Designing a minibinder against an HMA domain-containing protein

The target is an HMA domain-containing protein from Pseudomonadota.

Target sequence: MEILELNVQGMRCGACVKHVTKALMSVPGVAHVDVDLENGRAKVRADLQAGSESLIAALASEDYPATVVSIDDAAAPPKAGGCDSGSGSNSGCCCR

Starting binder sequence: SLMRKARVIELLARAYYYFEEYRRTRDKEVFRAFNRTADRLIAVMGVSDDDYVRAIRKLGPPPNKEAMMRNNLIVLRRFALRVLNQ

Predicted structure:
């Protein structure tokens, strides 16, 4: 099960969001779709054997050009115990 | 009916209010309130998603959120006038 984030063009209203949601949900293996109209993004939780190209094709057929922003494993926990490179350096993390 | 027409007028007025509020504040919560109001209005008017999307696309791609909201108001007003004239 992966989480894919897509950049989706052409969403201009809530009706567009419904079209995008329906198109993405029609792809085999899609479990959940969350669409962010404000930012032109869609998060898709899916088990995709054909890869992200099925999602892109489904959206393109409805005139919503899209690109993949990221693909993550939905089951993977965040890494723990390393030096924190993403939160900035503060009181004692010193891997520089 | 008169109750449906009154709801259409109220929701359209509310959408205009949130548009003007967004122009002043650029607050994303106001943008979201506008979109929720637009969705409710579309449902009350009985306009299909296909018809609405077709109408909004005829106005071309908006360059920013303000233009997107303005285009939605143009389309909402157009459909609302059809309902109010029945």
């Amino acid at each position: 099960m992966e989480i894919l984030e897509l950049n989706v063009q052409g969403m201009r209203c809530g009706a567009c969001v419904k079209h995008v949601t329906k198109a993405l949900m029609s792809v085999p293996g899609v479990a959940h779709v969350d669409v962010d109209l404000e930012n032109g993004r869609a998060k898709v939780r899916a088990d995709l054997q054909a890869g992200s190209e099925s999602l892109i094709a489904a959206l393109a057929s409805e005139d919503y050009p899209a690109t993949v922003v990221s693909i993550d494993d939905a089951a993977a926990p965040p890494k723990a115990g390393g030096c924190d490179s993403g939160s900035g350096s503060n009181s004692g993390c010193c891997c520089r | 009916s008169l109750m449906r027409k009154a709801r259409v007028i109220e929701l359209l007025a509310r959408a205009y209010y949130y548009f003007e509020e967004y122009r002043r504040t650029r607050d994303k919560e106001v943008f979201r309130a506008f979109n929720r109001t637009a969705d409710r209005l579309i449902a009350v008017m009985g306009v299909s998603d296909d018809d609405y999307v077709r109408a909004i696309r005829k106005l071309g791609p908006p360059p920013n959120k303000e233009a997107m909201m303005r285009n939605n108001l143009i389309v909402l007003r157009r459909f609302a006038l059809r309902v109010l004239n029945q």

The structures and all effects on binding described here are computed predictions, not measurements.

What does K28S do to the starting design, where Lys28 in the binder's second helix rests against target Glu38?

Result: Predicted binding is improved. Ser28 hydrogen bonds to Glu38, and binder Lys65 gains a salt bridge to the same residue. A short hydroxyl side chain may fit beside this carboxylate more easily than a long lysine. This mutant becomes the template, the best design so far, on which new swaps are made and against which they are judged.

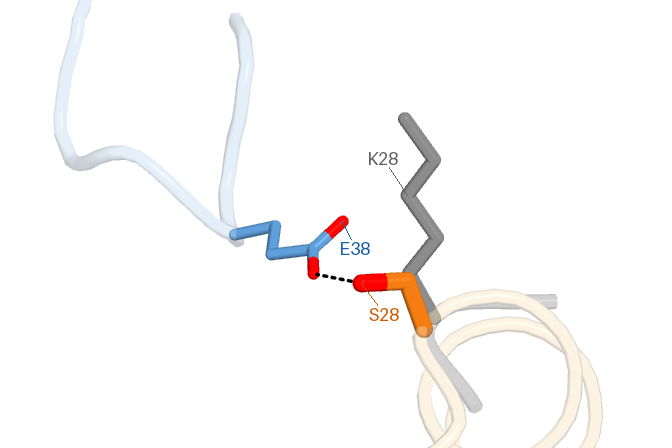
K28S beside target Glu38, with the old side chain in gray, the new one in orange and the target residue in blue. Here and below, any dashes link polar atoms that lie close in one sampled model; the text counts only contacts that most of the models share.

What happens with I42V+V53I? Binder Ile42, in helix 2, has no lasting contact with the target, while Val53, in helix 3, sits against target Ala15, Cys16 and His19.

Result: The mutant is a better predicted binder, and both swaps join the template. Val42 also makes no lasting contact, and Ile53 meets the same target residues as valine did. Binder Phe31 now reaches target Leu37, while helix 3 gives up some contacts with target Ala15, Lys18 and Asp63. The binder may settle a little differently, but neither swap can be credited alone.

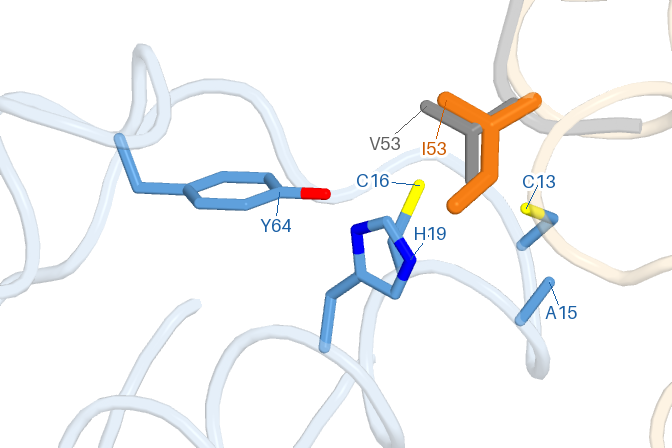
V53I among target Cys13, Ala15, Cys16, His19 and Tyr64.

How does K65L fare, given that Lys65 in binder helix 4 lies against target Glu38 and forms a salt bridge with it?

Result: It brings a predicted gain and is carried into the template. Leu65 still lies against Glu38, without the salt bridge. The contacts do not explain the gain, though they suggest that this charge pair is worth little.

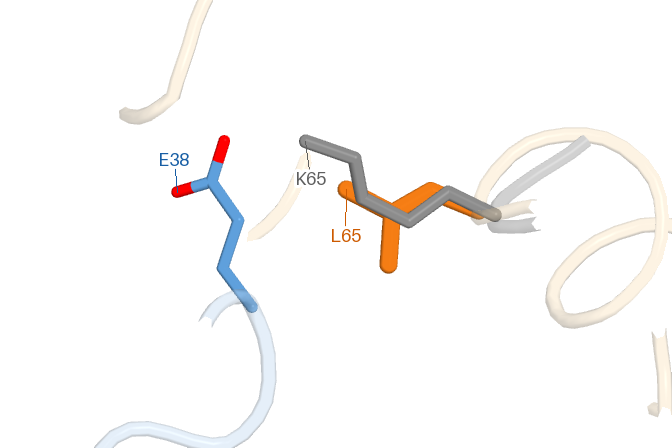
K65L next to target Glu38.

What comes of F31K+N35W in helix 2? Binder Phe31 covers target Leu37 and Glu38, and binder Asn35 only grazes target Gly14 and Leu37.

Result: There is a large predicted loss, and the template stays as it is. Lys31 forms a salt bridge with Glu38 but leaves Leu37, which Trp35 now touches. Binder Ser28 loses its hydrogen bond, and a contact the template makes between binder Asp39 and target Gly14 disappears. The new contacts may be a poor substitute for the phenyl ring, although the bulky tryptophan could also be responsible.

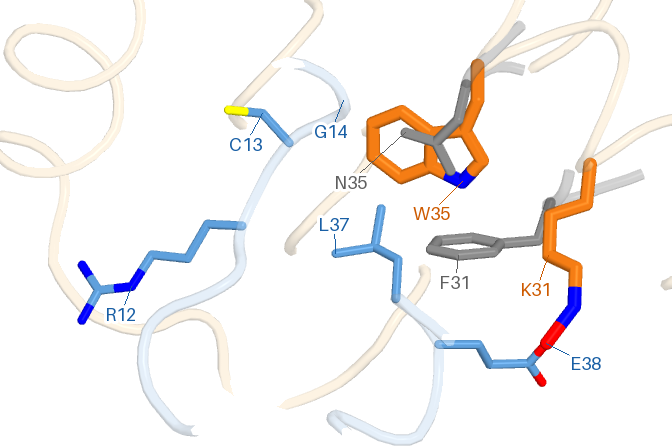
F31K+N35W with target Arg12, Cys13, Gly14, Leu37 and Glu38.

What if I53V puts valine back where binder Ile53 meets target Ala15, Cys16 and His19?

Result: Predicted binding is about unchanged, so the template keeps Ile53. Valine touches the same residues, although binder Asp39 slips off target Gly14. Either beta-branched side chain seems to suit this patch, which cautions against crediting the earlier gain to isoleucine's extra carbon.

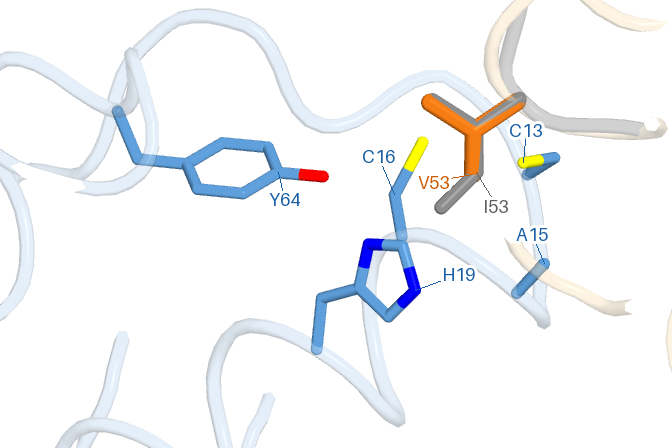
I53V facing target Ala15, Cys16 and His19.

What is the effect of F31Y+G60Q? Binder Phe31 lies on target Leu37 and Glu38, and Gly60, in a binder loop, hydrogen bonds through its backbone to target Arg12.

Result: This mutant is expected to be a much weaker binder. Tyr31 keeps the ring's contacts, but Gln60 loses the hydrogen bond and only brushes Arg12, which binder Pro61 now touches. Glycine allows backbone shapes that other residues resist, so a disturbed loop is a plausible cause. A cost from the tyrosine hydroxyl cannot be excluded.

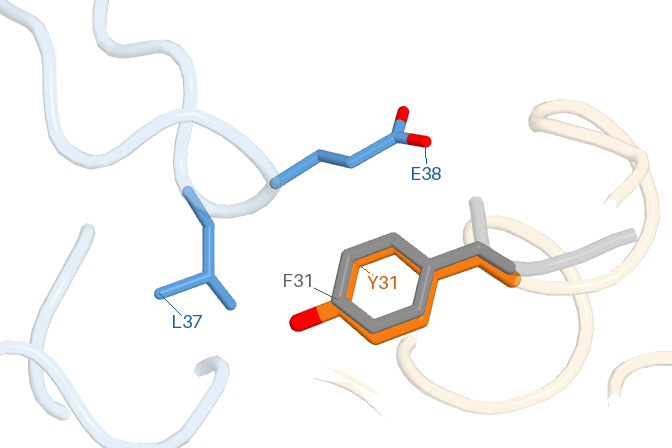
F31Y beside target Leu37 and Glu38.

How about I53V+L65N, where binder Ile53 contacts target Ala15, Cys16 and His19, and binder Leu65 contacts target Glu38?

Result: Predicted binding stays about level, and neither swap is kept. Val53 holds the same patch, and Asn65 touches Glu38 while hydrogen bonding to its backbone. Binder Tyr52 regains target Ala15, and binder Arg57 regains a hydrogen bond to the backbone of target Asp63. Added contacts need not add up to a predicted gain.

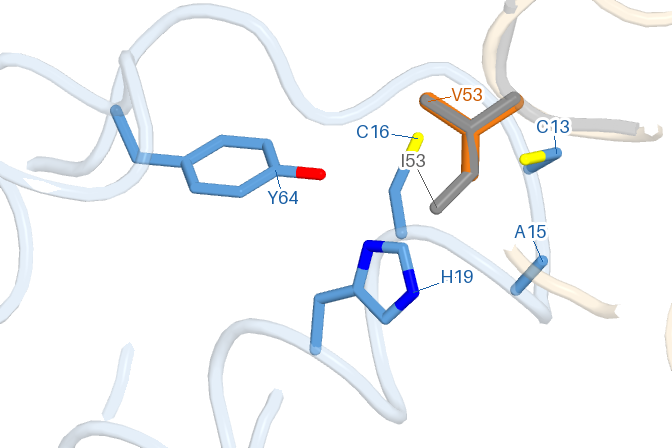
I53V with target Cys13, Ala15, Cys16, His19 and Tyr64.

What does F31L+R32M do? Binder Phe31 rests on target Leu37 and Glu38, while its neighbor Arg32 has only a glancing contact with Glu38 in the template.

Result: Predicted binding is sharply reduced. Leu31 reaches Glu38 but not Leu37, and Met32 has no stable contact. Binder Ser28 and Gly60 lose their hydrogen bonds, binder Asp39 trades target Gly14 for a salt bridge with target Lys18, and binder Arg57 bonds to the backbone of target Asp63. Losing the broad ring may shift the whole interface, but the two swaps are not separated here.

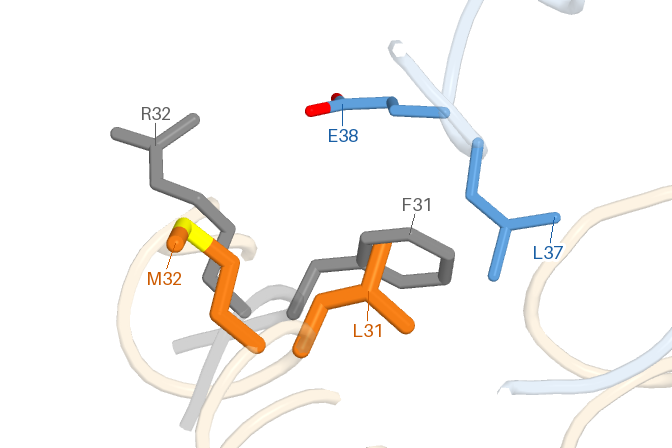
F31L+R32M near target Leu37 and Glu38.

What follows from L65S, which puts a small polar residue where binder Leu65 leans on target Glu38?

Result: There is no clear predicted gain or loss, and Leu65 stays. Ser65 hardly reaches Glu38, which picks up a hydrogen bond from binder Tyr22, while binder Arg57 comes close to the likewise positive target Arg12. Leucine's hydrophobic bulk appears dispensable.

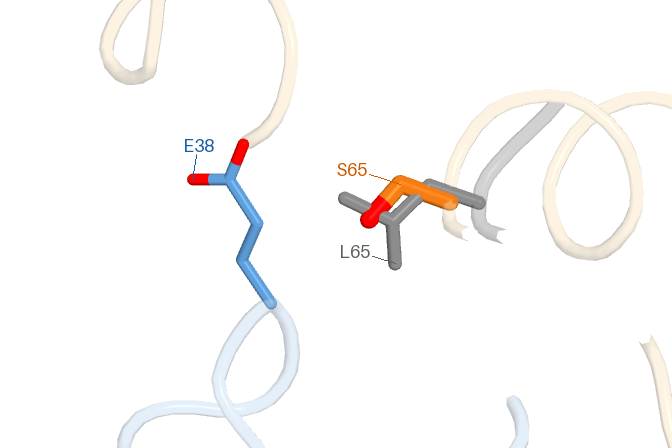
L65S beside target Glu38.

What does L65N do by itself at the contact between binder Leu65 and target Glu38?

Result: The mutant is expected to bind about as well as the template and is not adopted. Asn65 again touches Glu38 and hydrogen bonds to its backbone. Since leucine, serine and asparagine fare alike, the gain from K65L may owe more to removing lysine than to adding leucine.

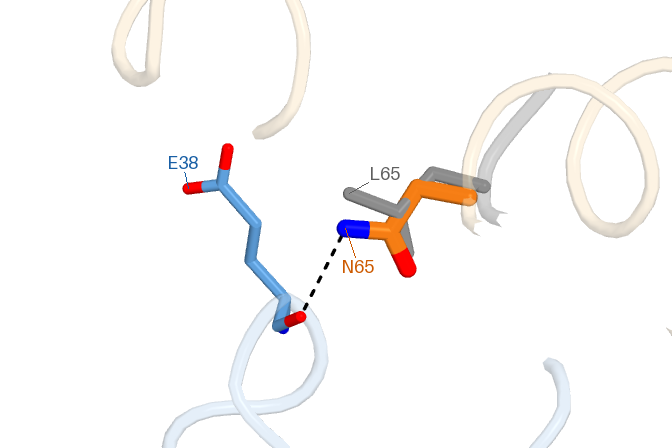
L65N next to target Glu38.

What happens when F31I replaces the binder ring that lies across target Leu37 and Glu38?

Result: The mutant is a far poorer predicted binder. It cannot be placed reliably on the target, so its contacts are unknown. This single swap shows that position 31 matters, and it suggests that hydrophobicity is not enough without the reach and flat face of phenylalanine.

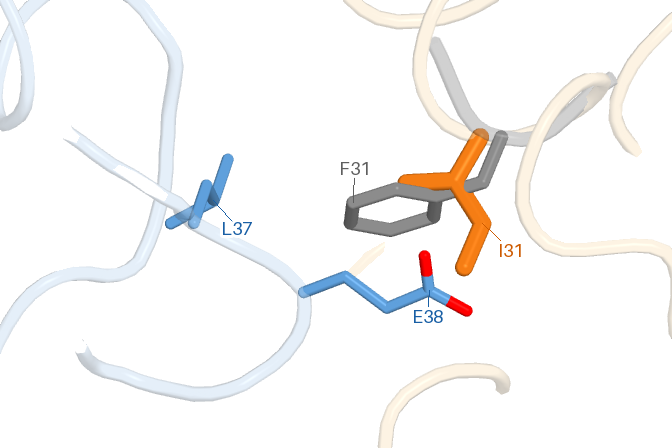
F31I laid onto the template's pose, with target Leu37 and Glu38.

And F31I+L65R, which changes both binder Phe31, on target Leu37 and Glu38, and binder Leu65, on Glu38?

Result: The predicted loss is large. Ile31 makes no lasting contact, and Arg65 only skims Glu38. Binder Ser28, Asp39 and Met68 lose their interactions with target Glu38, Gly14 and Leu37, respectively. F31I is probably enough to account for this, and a positive charge near Glu38 does not make up for it.

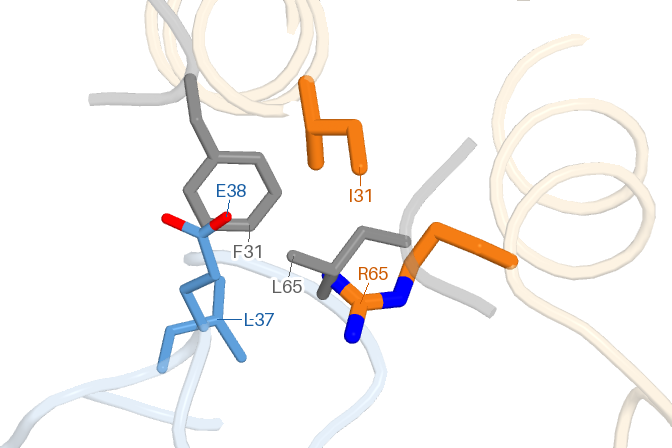
F31I+L65R with target Leu37 and Glu38.

How does M68E turn out, given that Met68 in binder helix 4 touches target Arg12 and Leu37?

Result: It is expected to be a weaker binder. Glu68 stays against Arg12 without forming a salt bridge, and it loses Leu37. A carboxylate probably cannot replace methionine's nonpolar contact with that leucine.

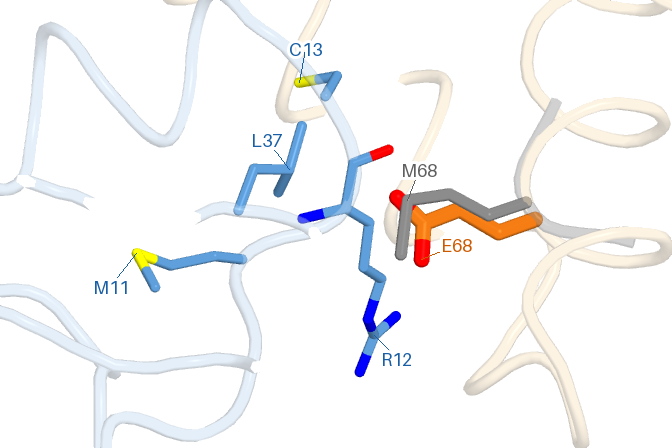
M68E among target Met11, Arg12, Cys13 and Leu37.

What if I53Q places an amide where binder Ile53 meets target Ala15, Cys16 and His19?

Result: Predicted binding is greatly reduced, and no dependable bound arrangement emerges. With no contacts to inspect, one can only infer that a longer, polar side chain is ill suited to a patch that accepts valine and isoleucine.

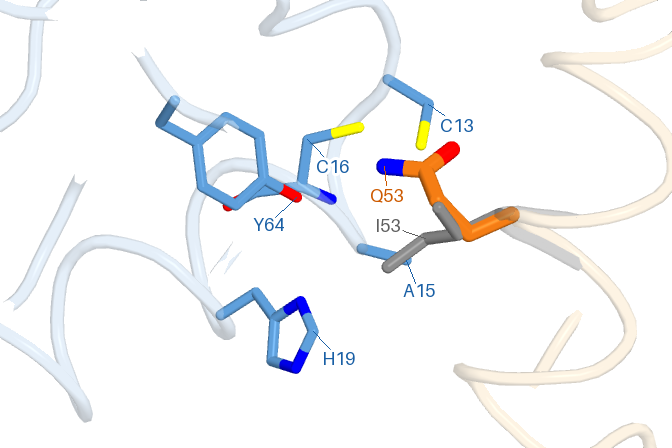
I53Q laid onto the template's pose, near target Ala15, Cys16 and His19.

What about I53L, which moves the branch point of the binder side chain lying on target Ala15, Cys16 and His19?

Result: This is a poorer predicted binder. Leu53 keeps only His19, and binder Asp39 loses target Gly14. Leucine matches isoleucine in size, so shape is the likely cause: branching next to the backbone seems to fill the space by Ala15 and Cys16.

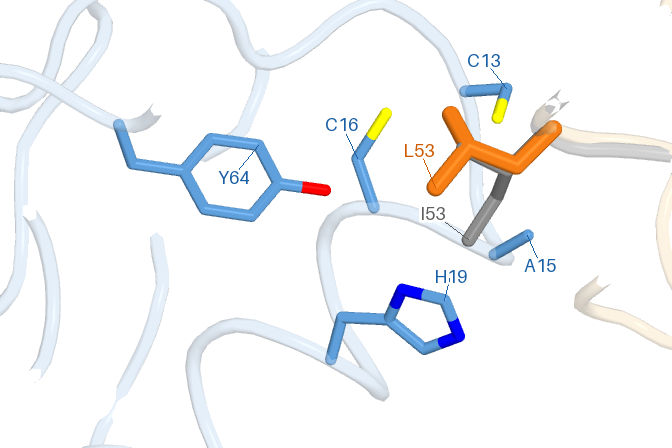
I53L with the old binder laid onto the new pose, near target Ala15, Cys16 and His19.

What does R32K+L65E do around target Glu38, which binder Arg32 grazes and binder Leu65 rests against?

Result: It gives a predicted loss. Lys32 has no stable contact, and Glu65 lies against Glu38. Repulsion between the two carboxylates is a reasonable explanation, though R32K may contribute.

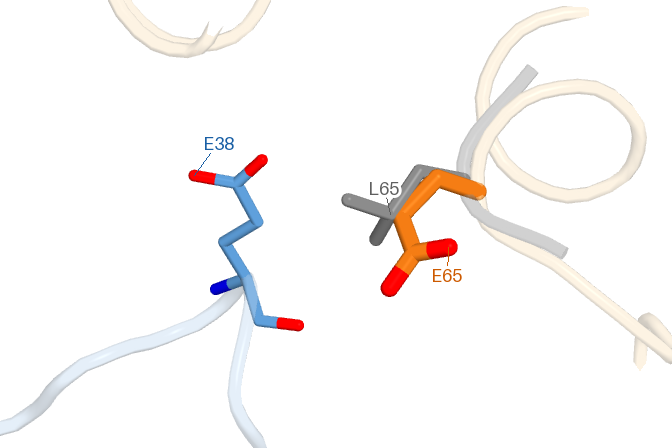
L65E beside target Glu38.

Which design comes out best overall? It is the template carrying K28S+I42V+V53I+K65L, a far better predicted binder than the starting design, with a confidently modelled interface.

Final sequence: SLMRKARVIELLARAYYYFEEYRRTRDSEVFRAFNRTADRLVAVMGVSDDDYIRAIRKLGPPPNLEAMMRNNLIVLRRFALRVLNQ

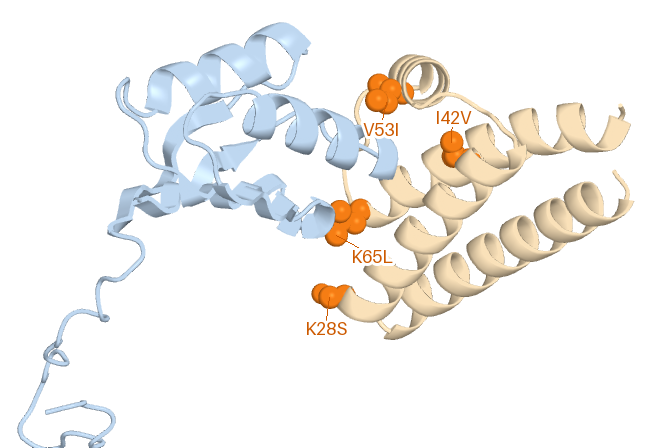
The whole final complex, with the target in pale blue, the binder in pale orange and the side chains that differ from the start as orange spheres.

What does this target want from a binder? The predictions favor nonpolar side chains of the right shape at three binder positions: phenylalanine at 31 over target Leu37 and Glu38, isoleucine or valine at 53 against target Ala15, Cys16 and His19, and methionine at 68 across target Arg12 and Leu37. Beside target Glu38 they favor neutral residues over lysine, with serine at binder position 28 and leucine, serine or asparagine at 65.

The best model also holds target Arg12 through hydrogen bonds from binder Gly60 and Asn72, and has salt bridges from binder Asp49 to target Lys18 and from binder Arg57 to target Asp63. None of these binder residues is tested alone, nor is Val42.

The predictions argue against isoleucine at 31, leucine or glutamine at 53, and glutamate at 68. Other replacements of Phe31, glutamine at 60, and arginine or glutamate at 65 also look risky, although that evidence comes only from paired swaps.